Nanobody variants against a secreted protein

The starting design is a nanobody (VHH) that sits across several strands and adjoining loops of its target, a secreted protein. All structures here are computed models of the two proteins together, and every outcome is a prediction drawn from them, not a measurement.

Target sequence: MKKLVTGGLIAAGITLGLIGAPSASAEYMTICPSQVSAVVTANTSCGFADNVFRGFYGQPGWSPLVYSPATGKVYRMHCAPATTTNWGEAKRCWGIGYGGDLLVVYID

Starting design: EVQLVESGGGLVQPGGSLRLSCAASGFSISDSFMYWVRQAPGKGLEWVSEIDGYDGFTKYADSVEGRFTISRDNAKNTLYLQMNSLRPEDTAVYYCAKVDPGDYNSNIFLGSRGQGTLVTVSS

Co-folded model of the target and the binder:
Amino acid sequence: MKKLVTGGLIAAGITLGLIGAPSASAEYMTICPSQVSAVVTANTSCGFADNVFRGFYGQPGWSPLVYSPATGKVYRMHCAPATTTNWGEAKRCWGIGYGGDLLVVYID
Amino acid sequence: EVQLVESGGGLVQPGGSLRLSCAASGFSISDSFMYWVRQAPGKGLEWVSEIDGYDGFTKYADSVEGRFTISRDNAKNTLYLQMNSLRPEDTAVYYCAKVDPGDYNSNIFLGSRGQGTLVTVSS
Repeated sequence: MKKLVTGGLIAAGITLGLIGAPSASAEYMTICPSQVSAVVTANTSCGFADNVFRGFYGQPGWSPLVYSPATGKVYRMHCAPATTTNWGEAKRCWGIGYGGDLLVVYID
Repeated sequence: EVQLVESGGGLVQPGGSLRLSCAASGFSISDSFMYWVRQAPGKGLEWVSEIDGYDGFTKYADSVEGRFTISRDNAKNTLYLQMNSLRPEDTAVYYCAKVDPGDYNSNIFLGSRGQGTLVTVSS
């Protein structure tokens, strides 16, 4: 089932979730069982997203170094404030995978 | 004003080596997240490597792991990419880039980067 998070490109109201993206792209997110993180890109897992949450609040600054249990590798994630339907103000965190692919998660 | 100037590109045979340089001004590379990205002819931008100025963390794309080494000289405020065992598929324009910590990901390949340096790997 496709998860829908409505972005700023759609002018007809925001009914599911709004992510304040600089590219004006809509992002779909799936809230993880922990309720403190959400995955967006298919190459992220809830184990990883929960680790981004822990890393953000356990490390200084807005760019935590985060371990992925799914890949066994470490990623530098860059977080910034973002508005969401479910959490109001949250943090959108992005990084680059080892294949050069974009990784995106949200944390509360 | 942030400026990045890449150099060191050229024509090299397969199996050869080159070292690219990225001279930075207007900011300190020791406090920054720095990337190398490349654009092959007719292709989009491809991330190559990163180095974290805070703790020295480095990461490489799978396509270059074991062949390329990112490094820096903080005294010269200069980022390097040592490229060994070059292949024809490494032919591209190479750019260094700086990420501002507060930016969204949309600008890591378009914002603060230099003009690029061309690397051609051909016999």

Numbering runs sequentially along each chain, without an antibody scheme. In the binder's CDR1, F33 and Y35 meet target H78. In CDR2, D52, D55 and F57 gather around target R76. Binder K59 and the framework residues W47 and D62 lie against target Y98, while CDR3 covers target W94 and R92. This design is the first running best.

1. N107R changes a CDR3 asparagine that has no consistent contact with the target. It is predicted to be strongly deleterious. The candidate has no reliable placement, and the old contacts do not explain why. A long, positive side chain may fit poorly in a loop that lies near target R92.

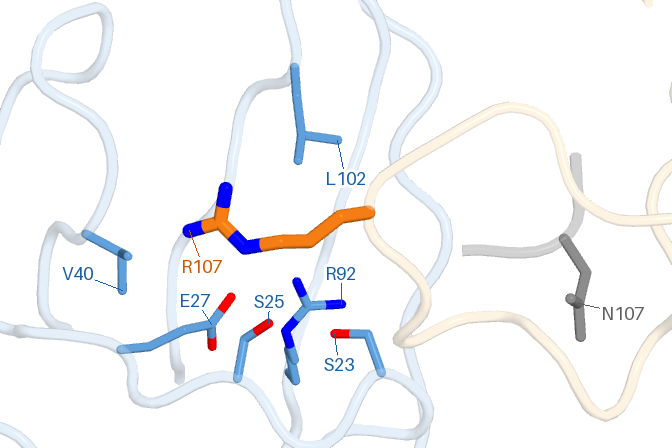
N107R overlaid on the earlier pose near target E27, R92 and L102, with the old side chain gray, the new one orange and target residues blue. In every panel, a dashed line is a polar contact in that particular model; a bond that most other predictions lack is treated as absent in the text.

2. D103G removes the side chain of a CDR3 aspartate whose backbone hydrogen-bonds to target W94. The predicted effect is neutral, so the starting design stays. The pose shifts, the glycine only grazes target A80 and W94, and binder V99 gains packing against target H78, which may offset the lost bond.

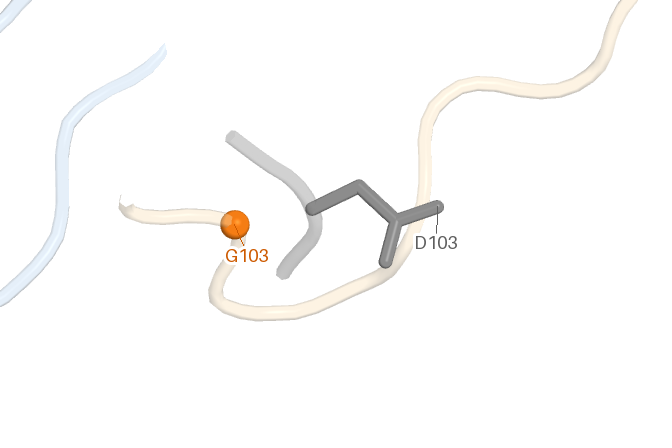
D103G, with no target residue near enough to draw.

3. I108R puts arginine in place of a CDR3 isoleucine that rests on target W94. This is predicted to be deleterious, and no dependable pose emerges. A charged group is probably a poor substitute for a compact hydrocarbon against the tryptophan ring.

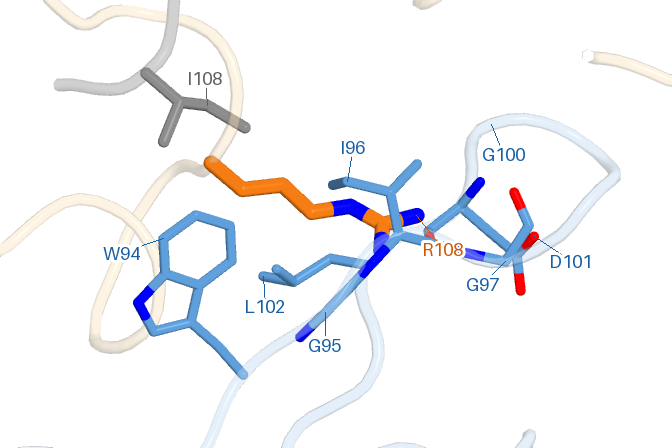
I108R overlaid on the earlier pose, with target W94, I96 and L102.

4. D52N alters a CDR2 aspartate that lies against target R76 and forms a salt bridge with it. The mutation is predicted to be strongly deleterious, leaving the binder's position uncertain. Asparagine keeps nearly the same shape, so the lost negative charge is the likely cause.

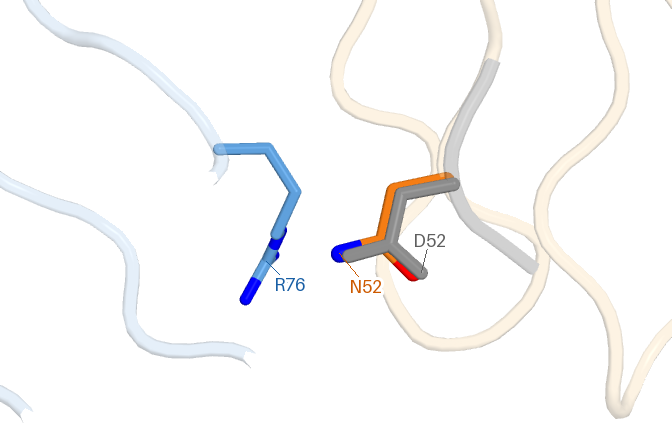
D52N overlaid on the earlier pose beside target R76.

5. D52M replaces the same salt-bridge partner of target R76 with methionine. It too is predicted to be strongly deleterious, with no trustworthy pose. Neither a polar nor a hydrophobic uncharged residue stands in for aspartate, which suggests that the carboxylate matters.

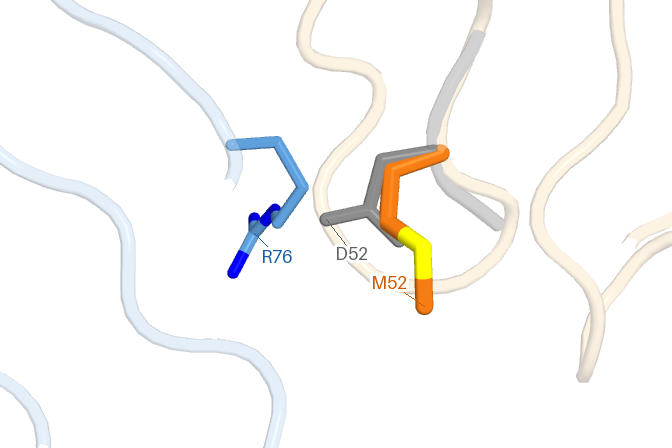
D52M and target R76, shown in the earlier pose.

6. F57N exchanges the CDR2 phenylalanine lying over target L65, V74 and R76 for asparagine. The prediction is strongly deleterious, and the complex cannot be modeled with confidence. A small amide probably cannot cover this largely nonpolar patch as a broad ring does.

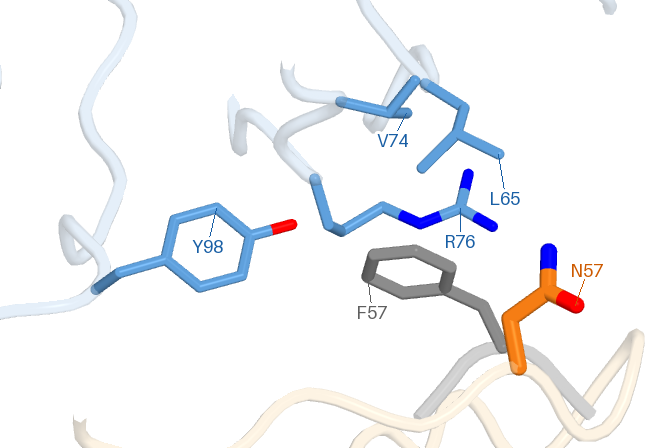
F57N overlaid on the earlier pose, with target L65, V74, R76 and Y98.

7. E50A shortens a CDR2 glutamate that only brushes target R76. It is predicted to be strongly deleterious and yields no reliable pose. So light a contact does not explain the result. The glutamate may add to the negative charge around the arginine, or support neighboring binder side chains.

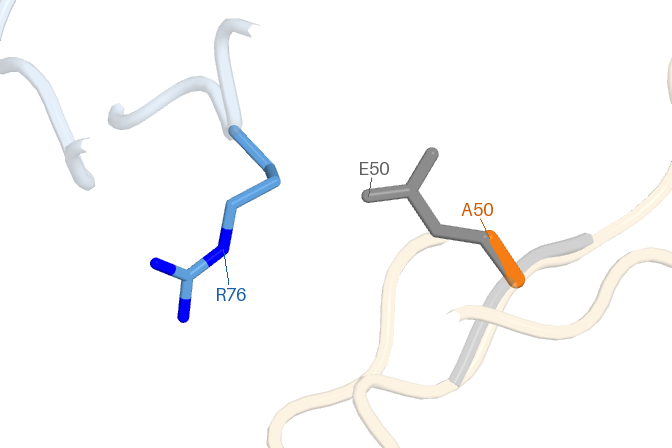
E50A and target R76, shown in the earlier pose.

8. Y104V swaps a CDR3 tyrosine that leans on target R92 for valine. This is predicted to be neutral and is not carried forward. In a shifted pose, the valine skims target A80, P81 and R92, while binder V99 picks up target H78. The tyrosine ring appears dispensable, perhaps because the new packing compensates.

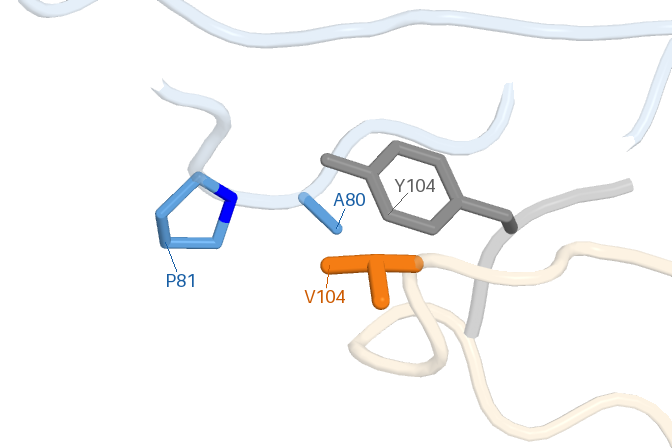
Y104V near target A80 and P81, with the old binder overlaid on the new pose.

9. V99F enlarges a CDR3 valine that sits against target W94. The change is predicted to be strongly deleterious, and the binder finds no convincing position. The space beside the tryptophan probably accepts a small branched side chain but is too tight for a phenyl ring.

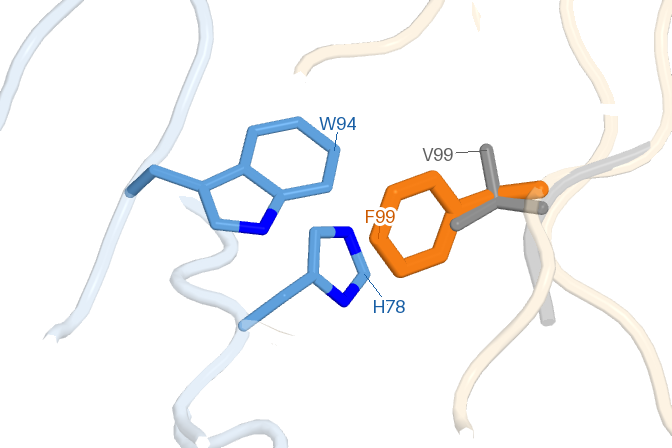
V99F overlaid on the earlier pose, with target H78 and W94.

10. Y35N replaces the CDR1 tyrosine that hydrogen-bonds to target H78. It is predicted to be deleterious, with a pose too uncertain to read. Asparagine can also form hydrogen bonds, but likely lacks the reach to make this one.

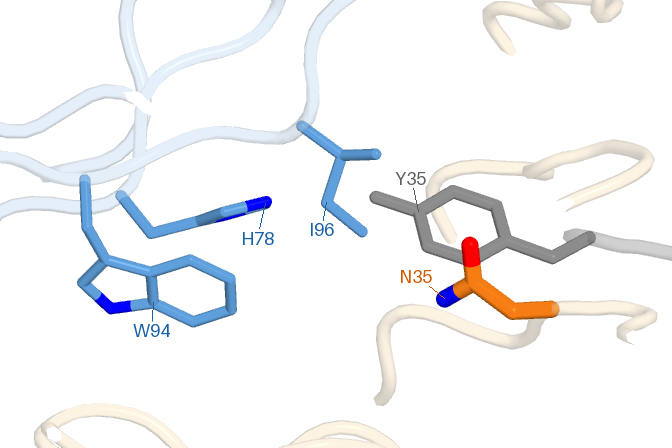
Y35N with target H78, W94 and I96.

11. F57L puts leucine in place of the binder ring that covers target L65, V74 and R76. The predicted effect is strongly deleterious, again without a dependable pose. Taken with F57N, this suggests that hydrophobicity alone is insufficient and that the patch needs the ring's size or flat face.

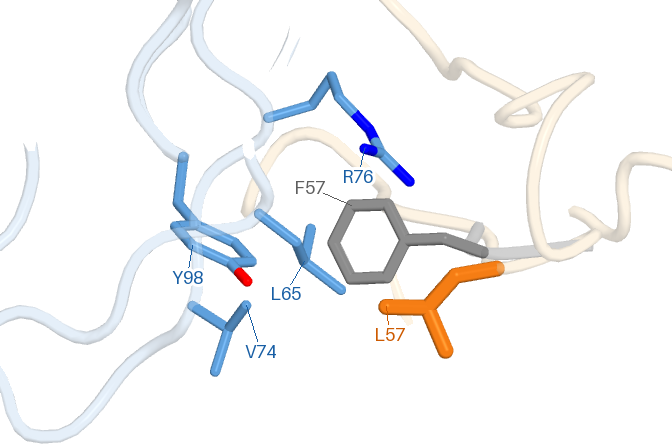
F57L in the earlier pose, near target L65, V74, R76 and Y98.

12. N105G strips the side chain from a CDR3 asparagine in marginal contact with target W94. It is predicted to be beneficial, and this candidate becomes the running best. The pose shifts, with the glycine only lightly touching target W94 and L102. These contacts do not account for the gain; glycine may relieve crowding or allow a more favorable turn in the loop.

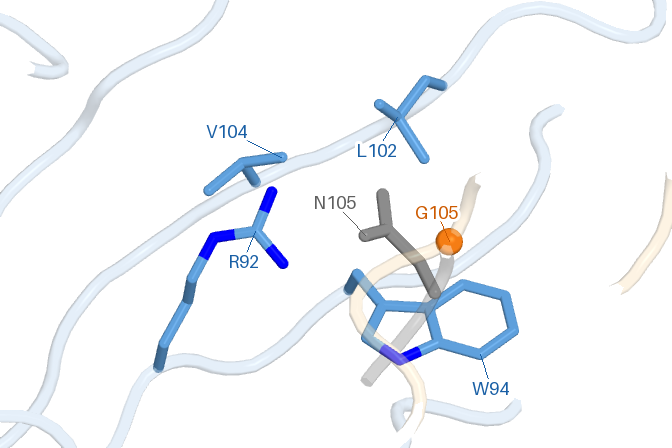
N105G with target R92, W94, L102 and V104.

13. G102Y, made on the N105G design, adds a large ring at a CDR3 glycine that just reaches target A80. It is predicted to be deleterious. The tyrosine settles against target R92 and the pose moves. Binder F33 trades target S63 and R76 for W94, binder F57 trades target V74 for R76, and binder V99 gains target I96. The new packing seems not to repay the disturbance to CDR1 and CDR2.

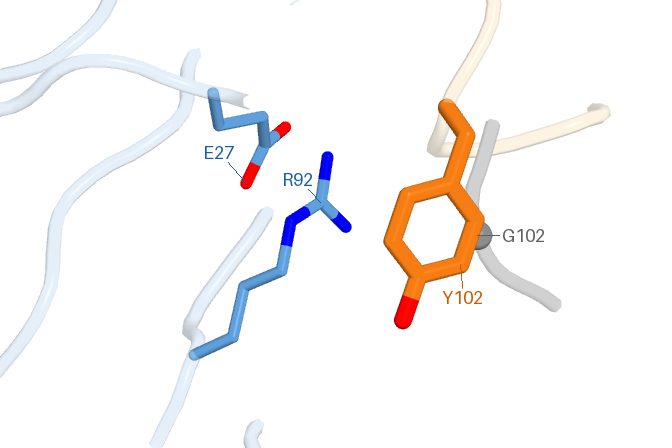
G102Y near target E27 and R92, with the old binder overlaid on the new pose.

14. S106G changes a CDR3 serine with no persistent target contact. The mutation is predicted to be strongly deleterious, and no reliable complex results. Contacts offer no explanation, though a second glycine directly after binder G105 may leave the loop too flexible.

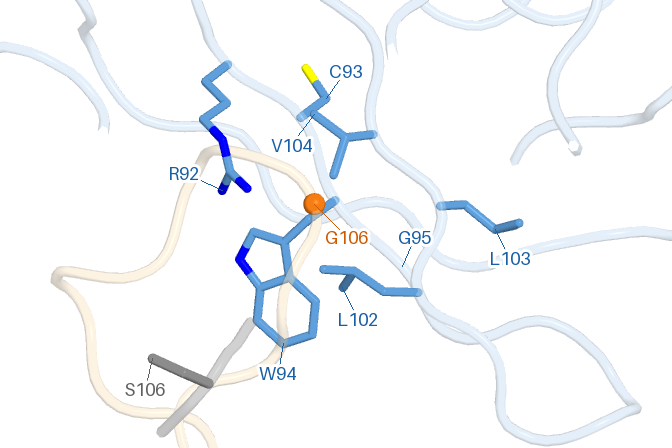
S106G overlaid on the earlier pose, with target R92, W94, L102 and V104.

15. T58I substitutes isoleucine for a CDR2 threonine that makes no lasting contact with the target. It is predicted to be beneficial and joins N105G in the running best. The isoleucine makes no lasting contact either, so the effect is presumably indirect. It may steady the segment that presents its binder neighbors, F57 and K59.

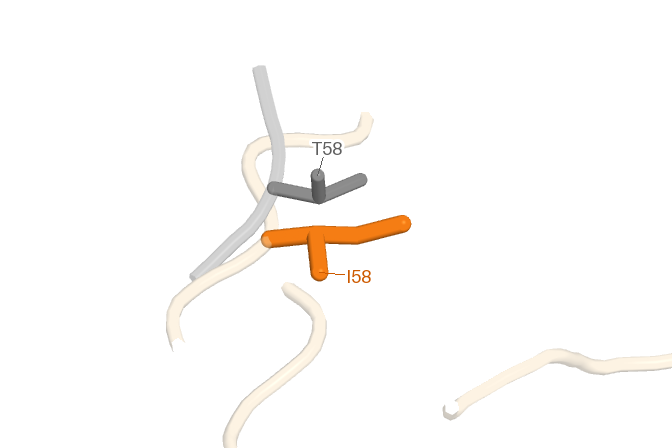
T58I, with no target residue within drawing distance.

16. F33Y adds a hydroxyl to the CDR1 phenylalanine nestled against target S63, R76 and H78. This is predicted to be strongly deleterious, and the binder's placement becomes uncertain. The ring probably occupies a snug site with no room, or no hydrogen-bond partner, for the added group.

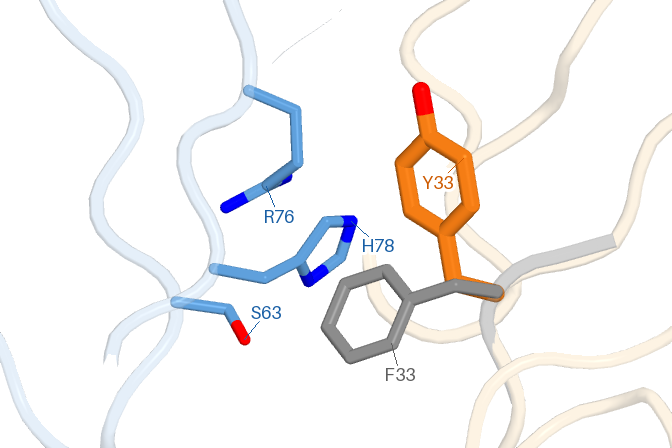
F33Y overlaid on the earlier pose, with target S63, R76 and H78.

17. K59I replaces a CDR2 lysine that hydrogen-bonds to the backbone of target I96 and lies along target Y98. It is predicted to be deleterious. Isoleucine contacts target R76 and Y98 but loses the hydrogen bond. Binder Y35 gains packing with target W94, and binder E50 now meets target R76 and hydrogen-bonds to target H78. However, target R76 loses its packing with binder D52 and its salt bridge with binder D55, and binder F57 leaves target V74. These losses likely outweigh the gains.

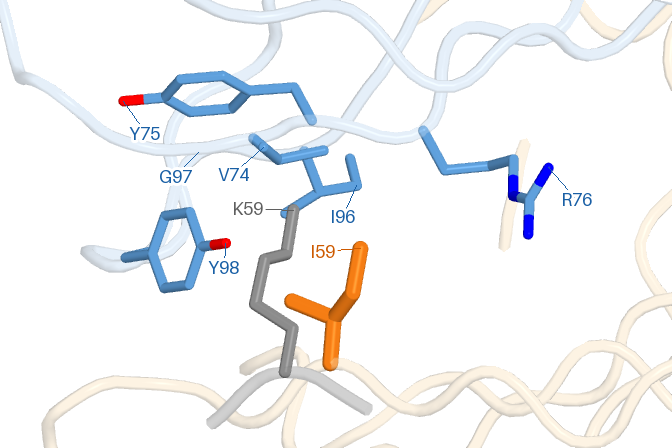
K59I with target V74, R76, I96 and Y98.

The best design of the series carries T58I/N105G. Together the mutations are predicted to be strongly beneficial relative to the start, and the interface is modeled with moderate confidence.

Final design: EVQLVESGGGLVQPGGSLRLSCAASGFSISDSFMYWVRQAPGKGLEWVSEIDGYDGFIKYADSVEGRFTISRDNAKNTLYLQMNSLRPEDTAVYYCAKVDPGDYGSNIFLGSRGQGTLVTVSS

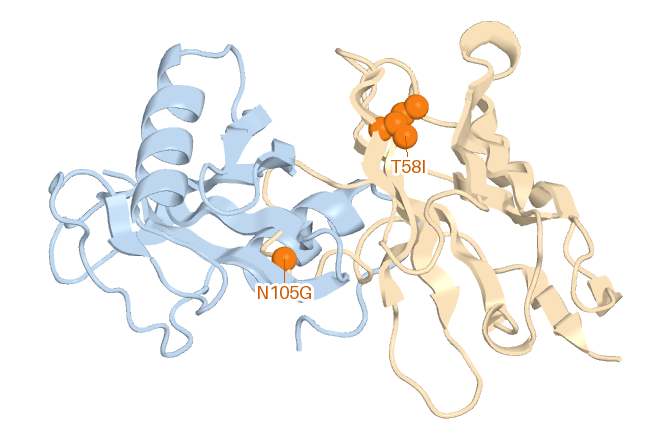
The final complex, with the target pale blue, the binder pale orange and the T58I/N105G positions as orange spheres.

Against this target, the predictions favor acidic and aromatic side chains around target R76. Binder D52 and D55 form the salt bridges, and E50 is worth keeping nearby. Phenylalanine is favored at binder position 33, against target S63, R76 and H78, and at position 57, over target L65 and V74. Lysine suits position 59, where it reaches the backbone of target I96, while binder D62 pairs backbone to backbone with target Y98.

Around target W94 and I96, the predictions favor closely fitted hydrophobic packing from binder V99, I108, Y35 and W47. The roles of binder W47, D55 and D62 rest on modeled contacts alone, since no candidate changes them. Binder D103 and Y104 hydrogen-bond through their backbones, and each tolerates the smaller residue tried in the starting design. Glycine at binder position 105 and isoleucine at 58 are preferred, probably for their effects on conformation.

The predictions disfavor removing the charge at binder positions 50, 52 or 59, losing the ring at 35 or 57, adding bulk at 33, 99 or 102, placing arginine at 107 or 108, and adding a further glycine at 106.